Substitutions in a nanobody against a DprA winged helix domain

The target was a DprA winged helix domain-containing protein from unclassified Boseongicola.

Target sequence: MDALDALEIATAYLRAAAPEFTVKDFSMNTGLNLDLATVTLDALASIGALEAGVGKGWDRSYVIKNRPSQRHGSF

Starting nanobody, numbered sequentially: EVQLQESGGGLVQAGGSLRLSCAASGSIFGFIITGWYRQAPGKQREVVAVITRKGKRYYVDSVKGRFTISRDNAKNTVYLQMNSLKPEDTAVYYCNVESKDDILDFEWGKGTLVTVSS

Predicted complex (target, then binder):
Amino acid sequence: MDALDALEIATAYLRAAAPEFTVKDFSMNTGLNLDLATVTLDALASIGALEAGVGKGWDRSYVIKNRPSQRHGSF
Amino acid sequence: EVQLQESGGGLVQAGGSLRLSCAASGSIFGFIITGWYRQAPGKQREVVAVITRKGKRYYVDSVKGRFTISRDNAKNTVYLQMNSLKPEDTAVYYCNVESKDDILDFEWGKGTLVTVSS
């Protein structure tokens, strides 16, 4: 799995995720291993989509900082 | 503006099949349909299947081997073929569209109800 595909899967997960989640939560729902999950989530934090917490490894947490603009199909 | 329309939901017996469709219309330039999600009553919305820009397909473990996501770019439509349906697949199914320029900019569809009876 390349980095672009990992990023696209990560953003798909984040659209439905709880506002705060751990690397463990993310990995269980995406199938990405610890190393790839951490690199991917840290990349999203570096662009301001997430705020990284202080935990390590599987317990490292992230908060969704700016959930993207959404248009619901309801009228 | 982009508008999404999910269709293909309904009532089906366990073991049956349904094919969901998600069509985008309106100002669709710069957008791509990327995935299917579902939400059962009282539960959190979860990702079901994703198709990446490169065509890589991802599925949640509970549907692997039973569901297939596919995309028809000429029709600007994404499909979810659901086989061997189980009562636990009962949910409202949603698709989404995202901006090709900003992966953080996306929209949900209205959803289509799938009910699987035993």

All structures and binding effects here were predicted by computation, and none is an experimental finding.

Scoring of I103N+F106Y+E107R placed its predicted binding level with the starting nanobody, which remained the working design. In a shifted pose, these CDR3 substitutions gave up packing on target L7 and P68 and a salt bridge to target R71. The backbone hydrogen bond from position 103 to target R15 survived, and the lost contacts appeared dispensable.

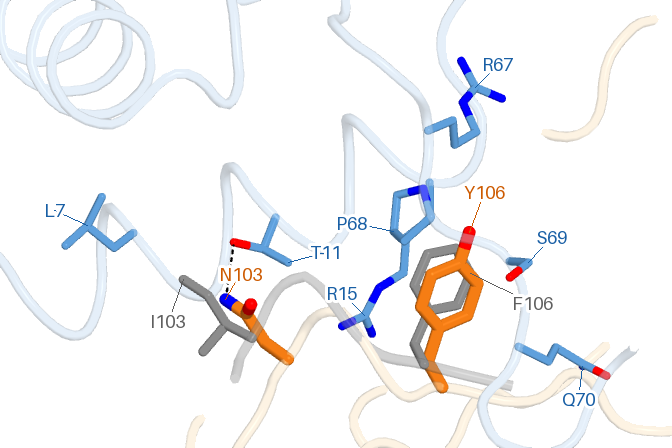
F106Y and I103N near target L7, T11, R15 and P68, with old side chains gray, new ones orange and target residues blue. Only one of the repeated predictions is pictured each time, with dashes for its possible hydrogen bonds; the text follows the consensus of the predictions, so the two can differ.

For T34V+I103A+F106W, predicted binding was lower, and no reliable pose emerged. The mutant removed a CDR1 hydroxyl near target R15, shortened the side chain lying on target L7 and T11, and enlarged the ring against target R15 and P68. Any of these could have been responsible.

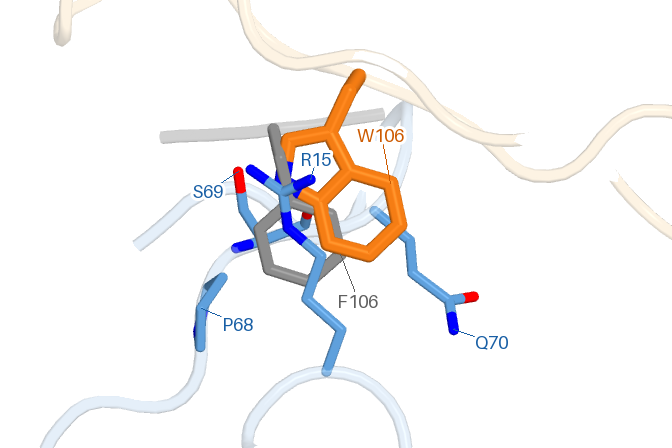
F106W beside target R15, P68, S69 and Q70.

T52S, in CDR2, reduced predicted binding and left the pose uncertain. T52 had hydrogen-bonded to target D5 and packed against target D5 and E8. Serine keeps the hydroxyl but lacks the methyl group, suggesting that threonine's branched shape filled space or oriented the hydrogen bond.

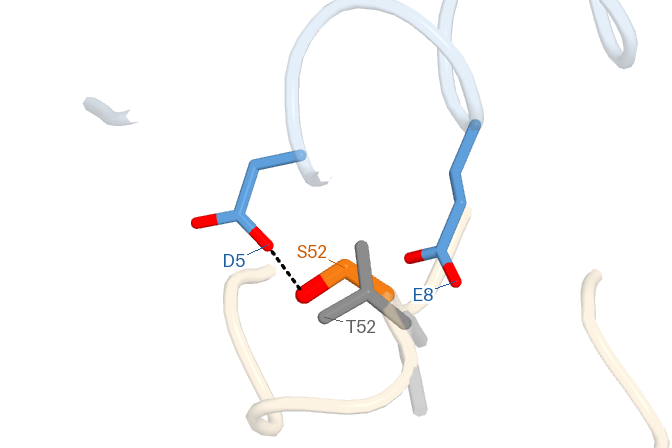
T52S beside target D5 and E8.

K56R+L104Y+E107N was an affinity-reducing change in the model, with no dependable pose. K56 had rested on target D5, L104 on target A49 and P68, and E107 had paired with target R71. That salt bridge had been lost before without overall cost, so the bulkier residues at 56 and 104 were also plausible causes.

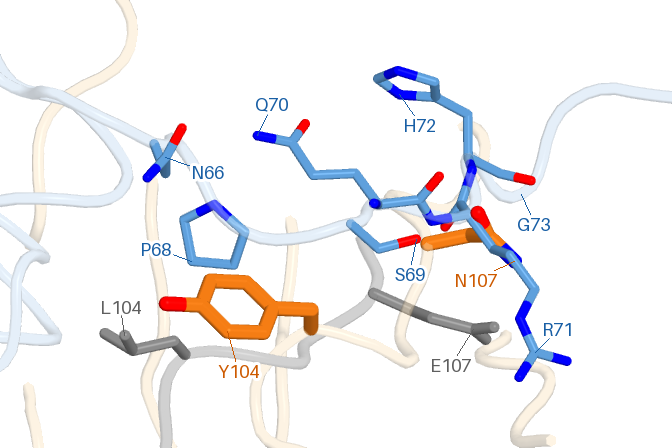
L104Y and E107N laid onto the earlier pose, near target N66, P68 and R71.

Predicted binding by K56V+Y58R+D105A surpassed that of the working design, and this mutant replaced it. In CDR2, V56 still packed on target D5, while R58 kept target I9 but lost tyrosine's contacts with target N29 and T30. A105, in CDR3, remained peripheral. Binder V50 and T52 now reached target I9, and binder T34 hydrogen-bonded to target R15, so closer seating on the helix may have explained the gain.

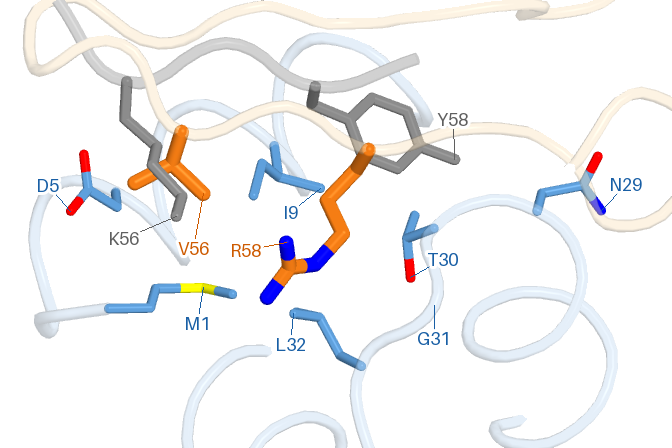
Y58R and K56V near target D5, I9, N29 and T30.

With T52K+Y59H+F106S in place, predicted binding fell steeply and the pose could not be resolved. Y59 had only grazed the target, but F106 had covered target R15 and P68 through Q70. Long, charged lysine probably fitted poorly in threonine's space against target D5, E8 and I9, although its effect was not isolated.

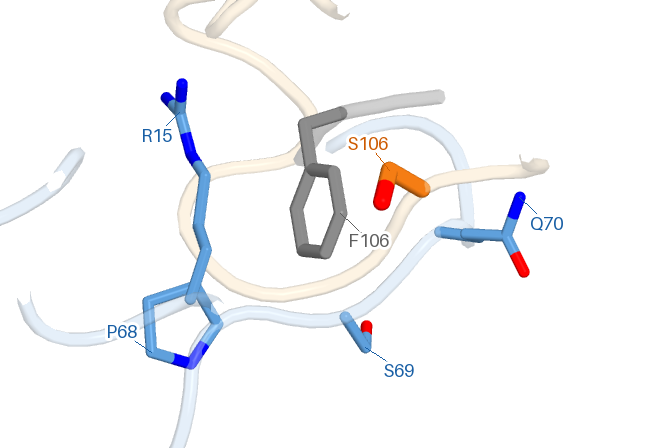
F106S laid onto the earlier pose, near target R15 and P68 through Q70.

Scoring put I103V above the working design in predicted binding, and it was carried forward. Valine, one carbon smaller, kept the backbone hydrogen bond to target R15 but lost the packing on target T11. Binder Y59 gained a backbone hydrogen bond with target G31. The local contacts did not explain the improvement.

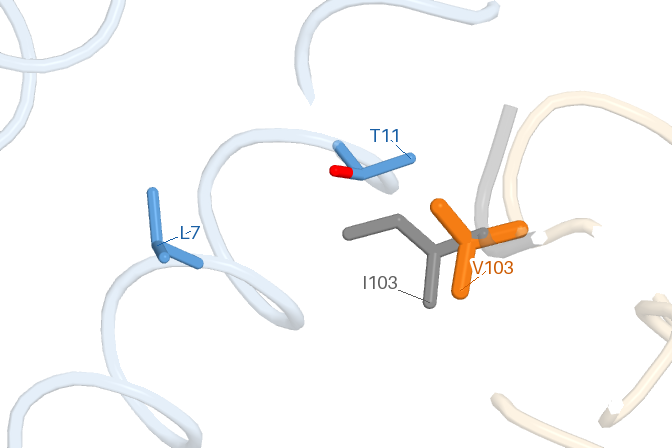
I103V beside target L7 and T11.

For K54R+V56H+E107Y, modelled binding was lower. R54 preserved the salt bridge to target D2, H56 added a hydrogen bond to target D5, and Y107 packed on target R71 as well as F75. Elsewhere, binder F31 left target R71 and binder Y59 lost its bond to target G31, which may have outweighed the additions.

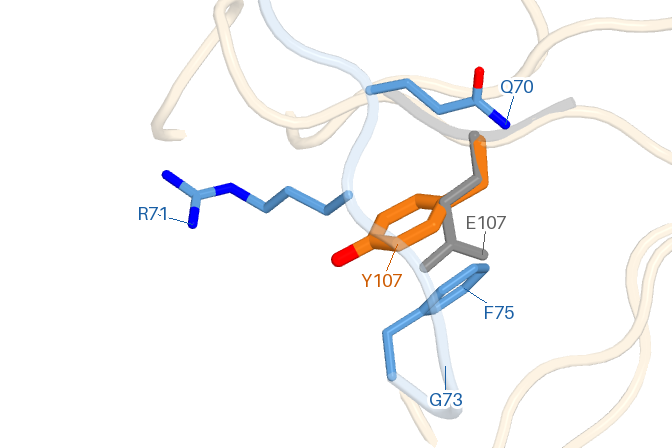
E107Y near target Q70, R71, G73 and F75.

I32G+I33Y+F106D improved predicted binding and became the working design. Neither CDR1 isoleucine had made steady contact. In the shifted pose, G32 grazed target E8, while Y33 packed along target E8, T11 and A12 and hydrogen-bonded to E8 through its backbone. Binder R53 gained a salt bridge to target E8. D106 gave up phenylalanine's contacts with the target's C-terminal stretch and only brushed target R15. Covering the helix with an aromatic ring plausibly repaid that loss.

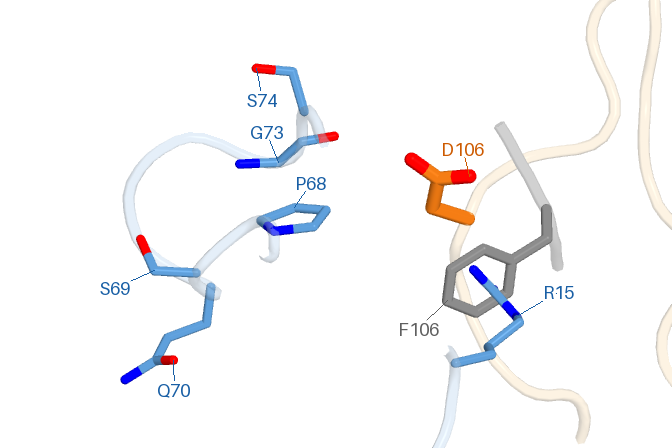
F106D near target R15, P68, S69 and Q70.

T52N+V56A+D106Y was predicted to reduce affinity sharply, and gave no trustworthy pose. Alanine trimmed the side chain lying on target M1 and D5, and tyrosine replaced a marginal contact with target R15. Asparagine, like serine and lysine, lacks threonine's beta branching, again consistent with a shape requirement at 52.

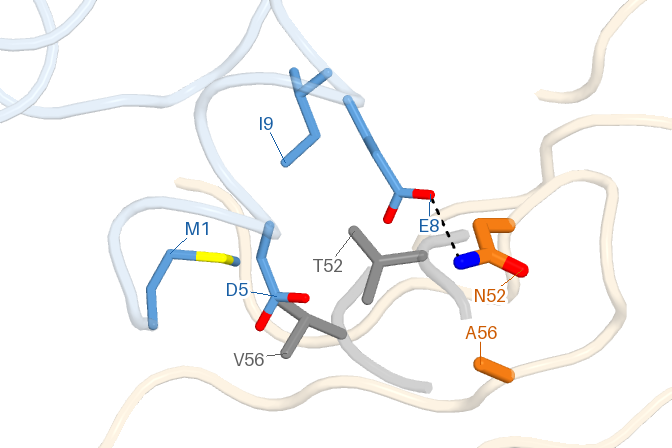
T52N and V56A near target M1, D5, E8 and I9.

Predicted binding by G32Q+R53S+Y59I trailed that of the working design. S53 kept the backbone bond to target E8 but exchanged arginine's salt bridge and packing for another hydrogen bond. Q32 stayed marginal and I59 had no steady contact. Binder V56 and R58 lost target M1 and L32, respectively, suggesting that this edge of the interface had loosened.

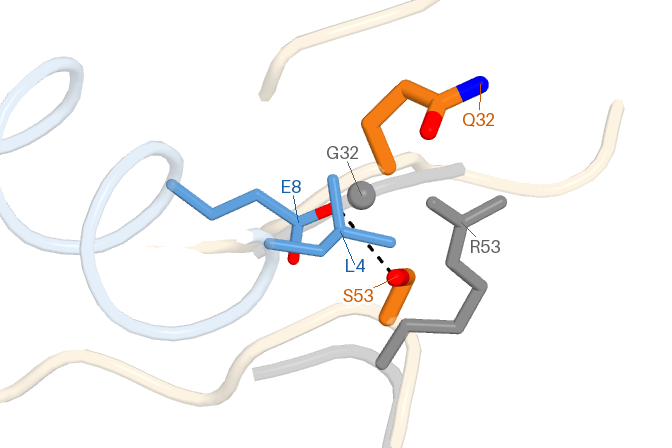
R53S and G32Q near target L4 and E8.

With G30S in place, predicted binding stayed level, and the substitution was not kept. Neither residue at this CDR1 position made steady contact with the target. A new hydrogen bond from binder D106 to target S69 brought no evident benefit.

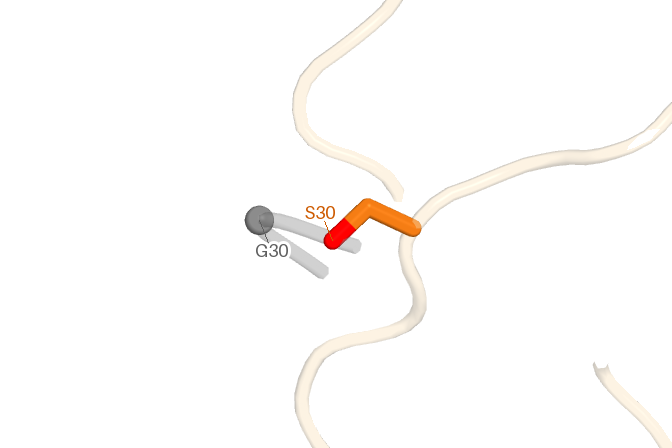
G30S with the old binder laid onto the new pose, and no target residue close enough to draw.

Scoring placed G32D+R58P+E107D far below the working design in predicted binding, without a reliable pose. R58 had packed on target M1, I9 and L32. Proline cannot reach as far and can disrupt a beta strand, while D32 may have been repelled by target E8. E107 had only skimmed target R15.

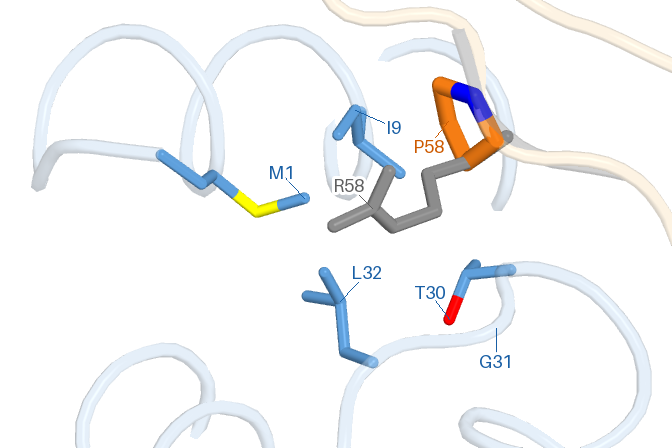
R58P near target M1, I9 and L32.

For G32I+R58P+Y59F, predicted binding was also far lower and the pose undetermined. Positions 32 and 59 had touched the target only lightly. Proline again removed the long side chain on target I9, making it a likely cause, though both proline mutants also replaced the flexible G32.

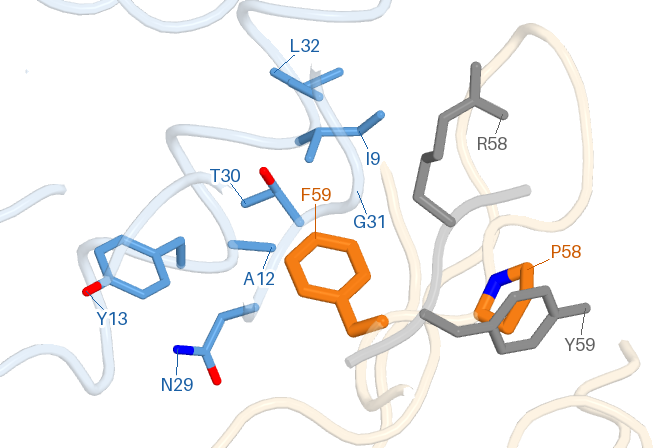
R58P and Y59F near target I9, Y13 and N29 through L32.

V56L+R58E+Y59H greatly reduced predicted binding. L56 retained valine's contacts, E58 kept target M1 and I9 but lost L32, and H59 made no steady contact. Binder K54 and D61 also lost packing on target D5 and M28, respectively. These losses looked modest for the outcome, and adding negative charge near an acidic helix may have contributed.

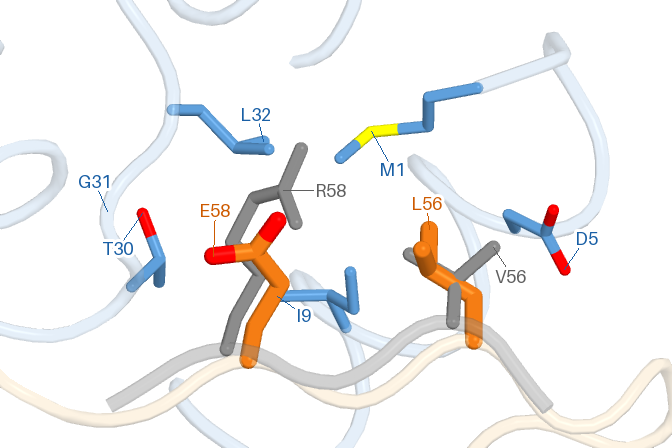
R58E and V56L near target M1, D5, I9 and L32.

R53S+E98G+K100R was an affinity-enhancing change in the model and was carried forward. S53 again traded the salt bridge to target E8 for a hydrogen bond. In CDR3, G98 removed a negative charge close to target E8, and R100 came within grazing distance of target L4 and E8. The pose shifted, bringing binder V50 and R58 onto target Y13 and bonding R58 to the backbone of target T30, while some packing on target I9, A12 and N29 was lost. Since R53S had also appeared in a losing mutant, relief of repulsion at 98 was a plausible, though unisolated, explanation.

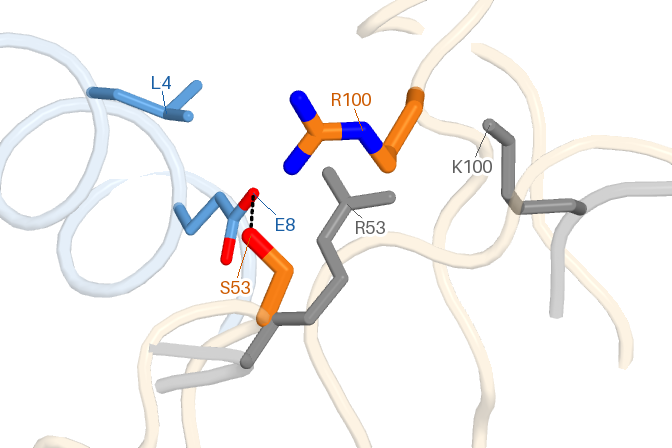
R53S and K100R near target L4 and E8.

Predicted binding by Y33K+S53H+L104Y fell far short of the working design, with no credible pose. Lysine removed the ring that covered target E8, T11 and A12 and hydrogen-bonded to target R15. Histidine replaced the hydroxyl bonded to target E8. Tyrosine may have crowded leucine's place against target I47, A49, R67 and F75, and both mutants containing L104Y had fared worse.

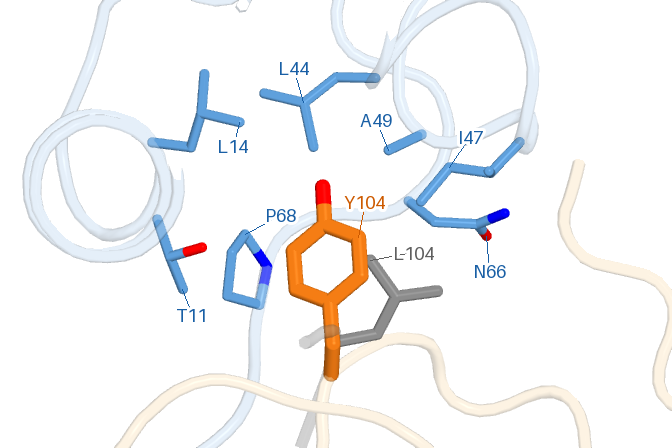
L104Y near target T11, L14, I47 and A49.

With D106Q in place, predicted binding fell. D106 had by now formed a salt bridge with target R15, whereas neutral glutamine hydrogen-bonded to that residue's backbone. Binder V103 lost target L7, and binder L104 moved from target I47 toward T11 and L14. This single substitution suggested that the charge pair mattered in this pose.

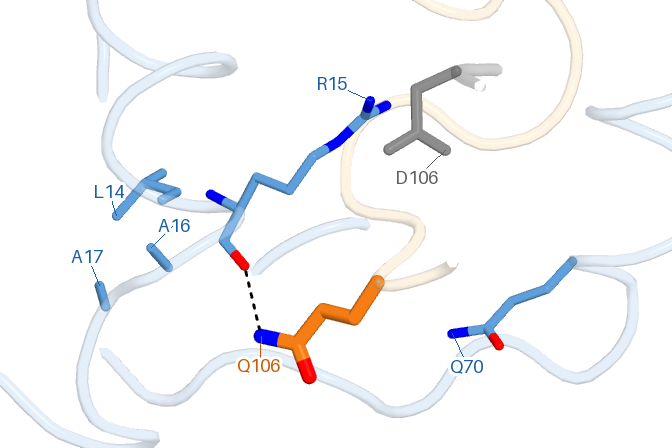
D106Q with the old binder laid onto the new pose, near target L14, R15 and A16.

The best design overall carried I32G+I33Y+R53S+K56V+Y58R+E98G+K100R+I103V+D105A+F106D. Its predicted binding was far better than that of the starting nanobody, and its interface was modelled with confidence.

Final sequence: EVQLQESGGGLVQAGGSLRLSCAASGSIFGFGYTGWYRQAPGKQREVVAVITSKGVRRYVDSVKGRFTISRDNAKNTVYLQMNSLKPEDTAVYYCNVGSRDDVLADEWGKGTLVTVSS

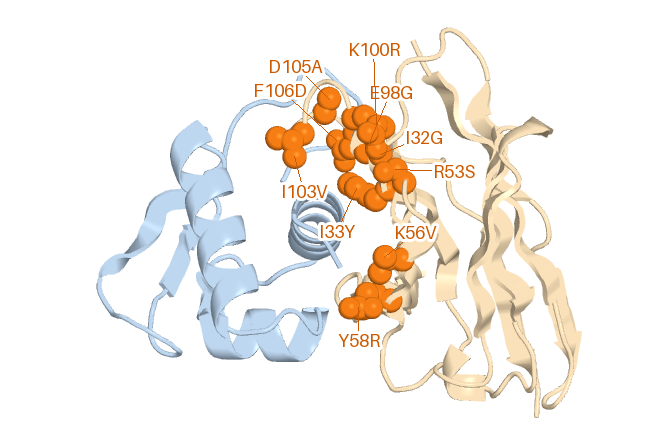
The final complex, with the target pale blue, the binder pale orange and side chains that differ from the start as orange spheres.

The predictions favored a binder that covered the target's N-terminal helix and matched its charges. At the acidic end, binder K54 paired with target D2, T52 hydrogen-bonded to target D5, and S53 to target E8. Threonine at 52 had the most direct support, since even serine fared worse. Further along, the favored design had an aromatic residue at 33 over target E8 through A12, and a long arginine at 58 against target I9 and Y13. Aliphatic residues served at 56 on target D5, at 103 on target L7 and T11, and at 104 on target I47 and A49. Target R15 was met by Y33, framework Y37 and W108, the backbone of L104 and, in the final pose, an acidic residue at 106.

The predictions disfavored replacing T52 or neutralizing D106. Less certainly, because these came in combinations, they argued against proline or glutamate at 58, tyrosine at 104 and negative charge near target E8. Extra contacts with the target's C-terminal tail brought no consistent predicted benefit.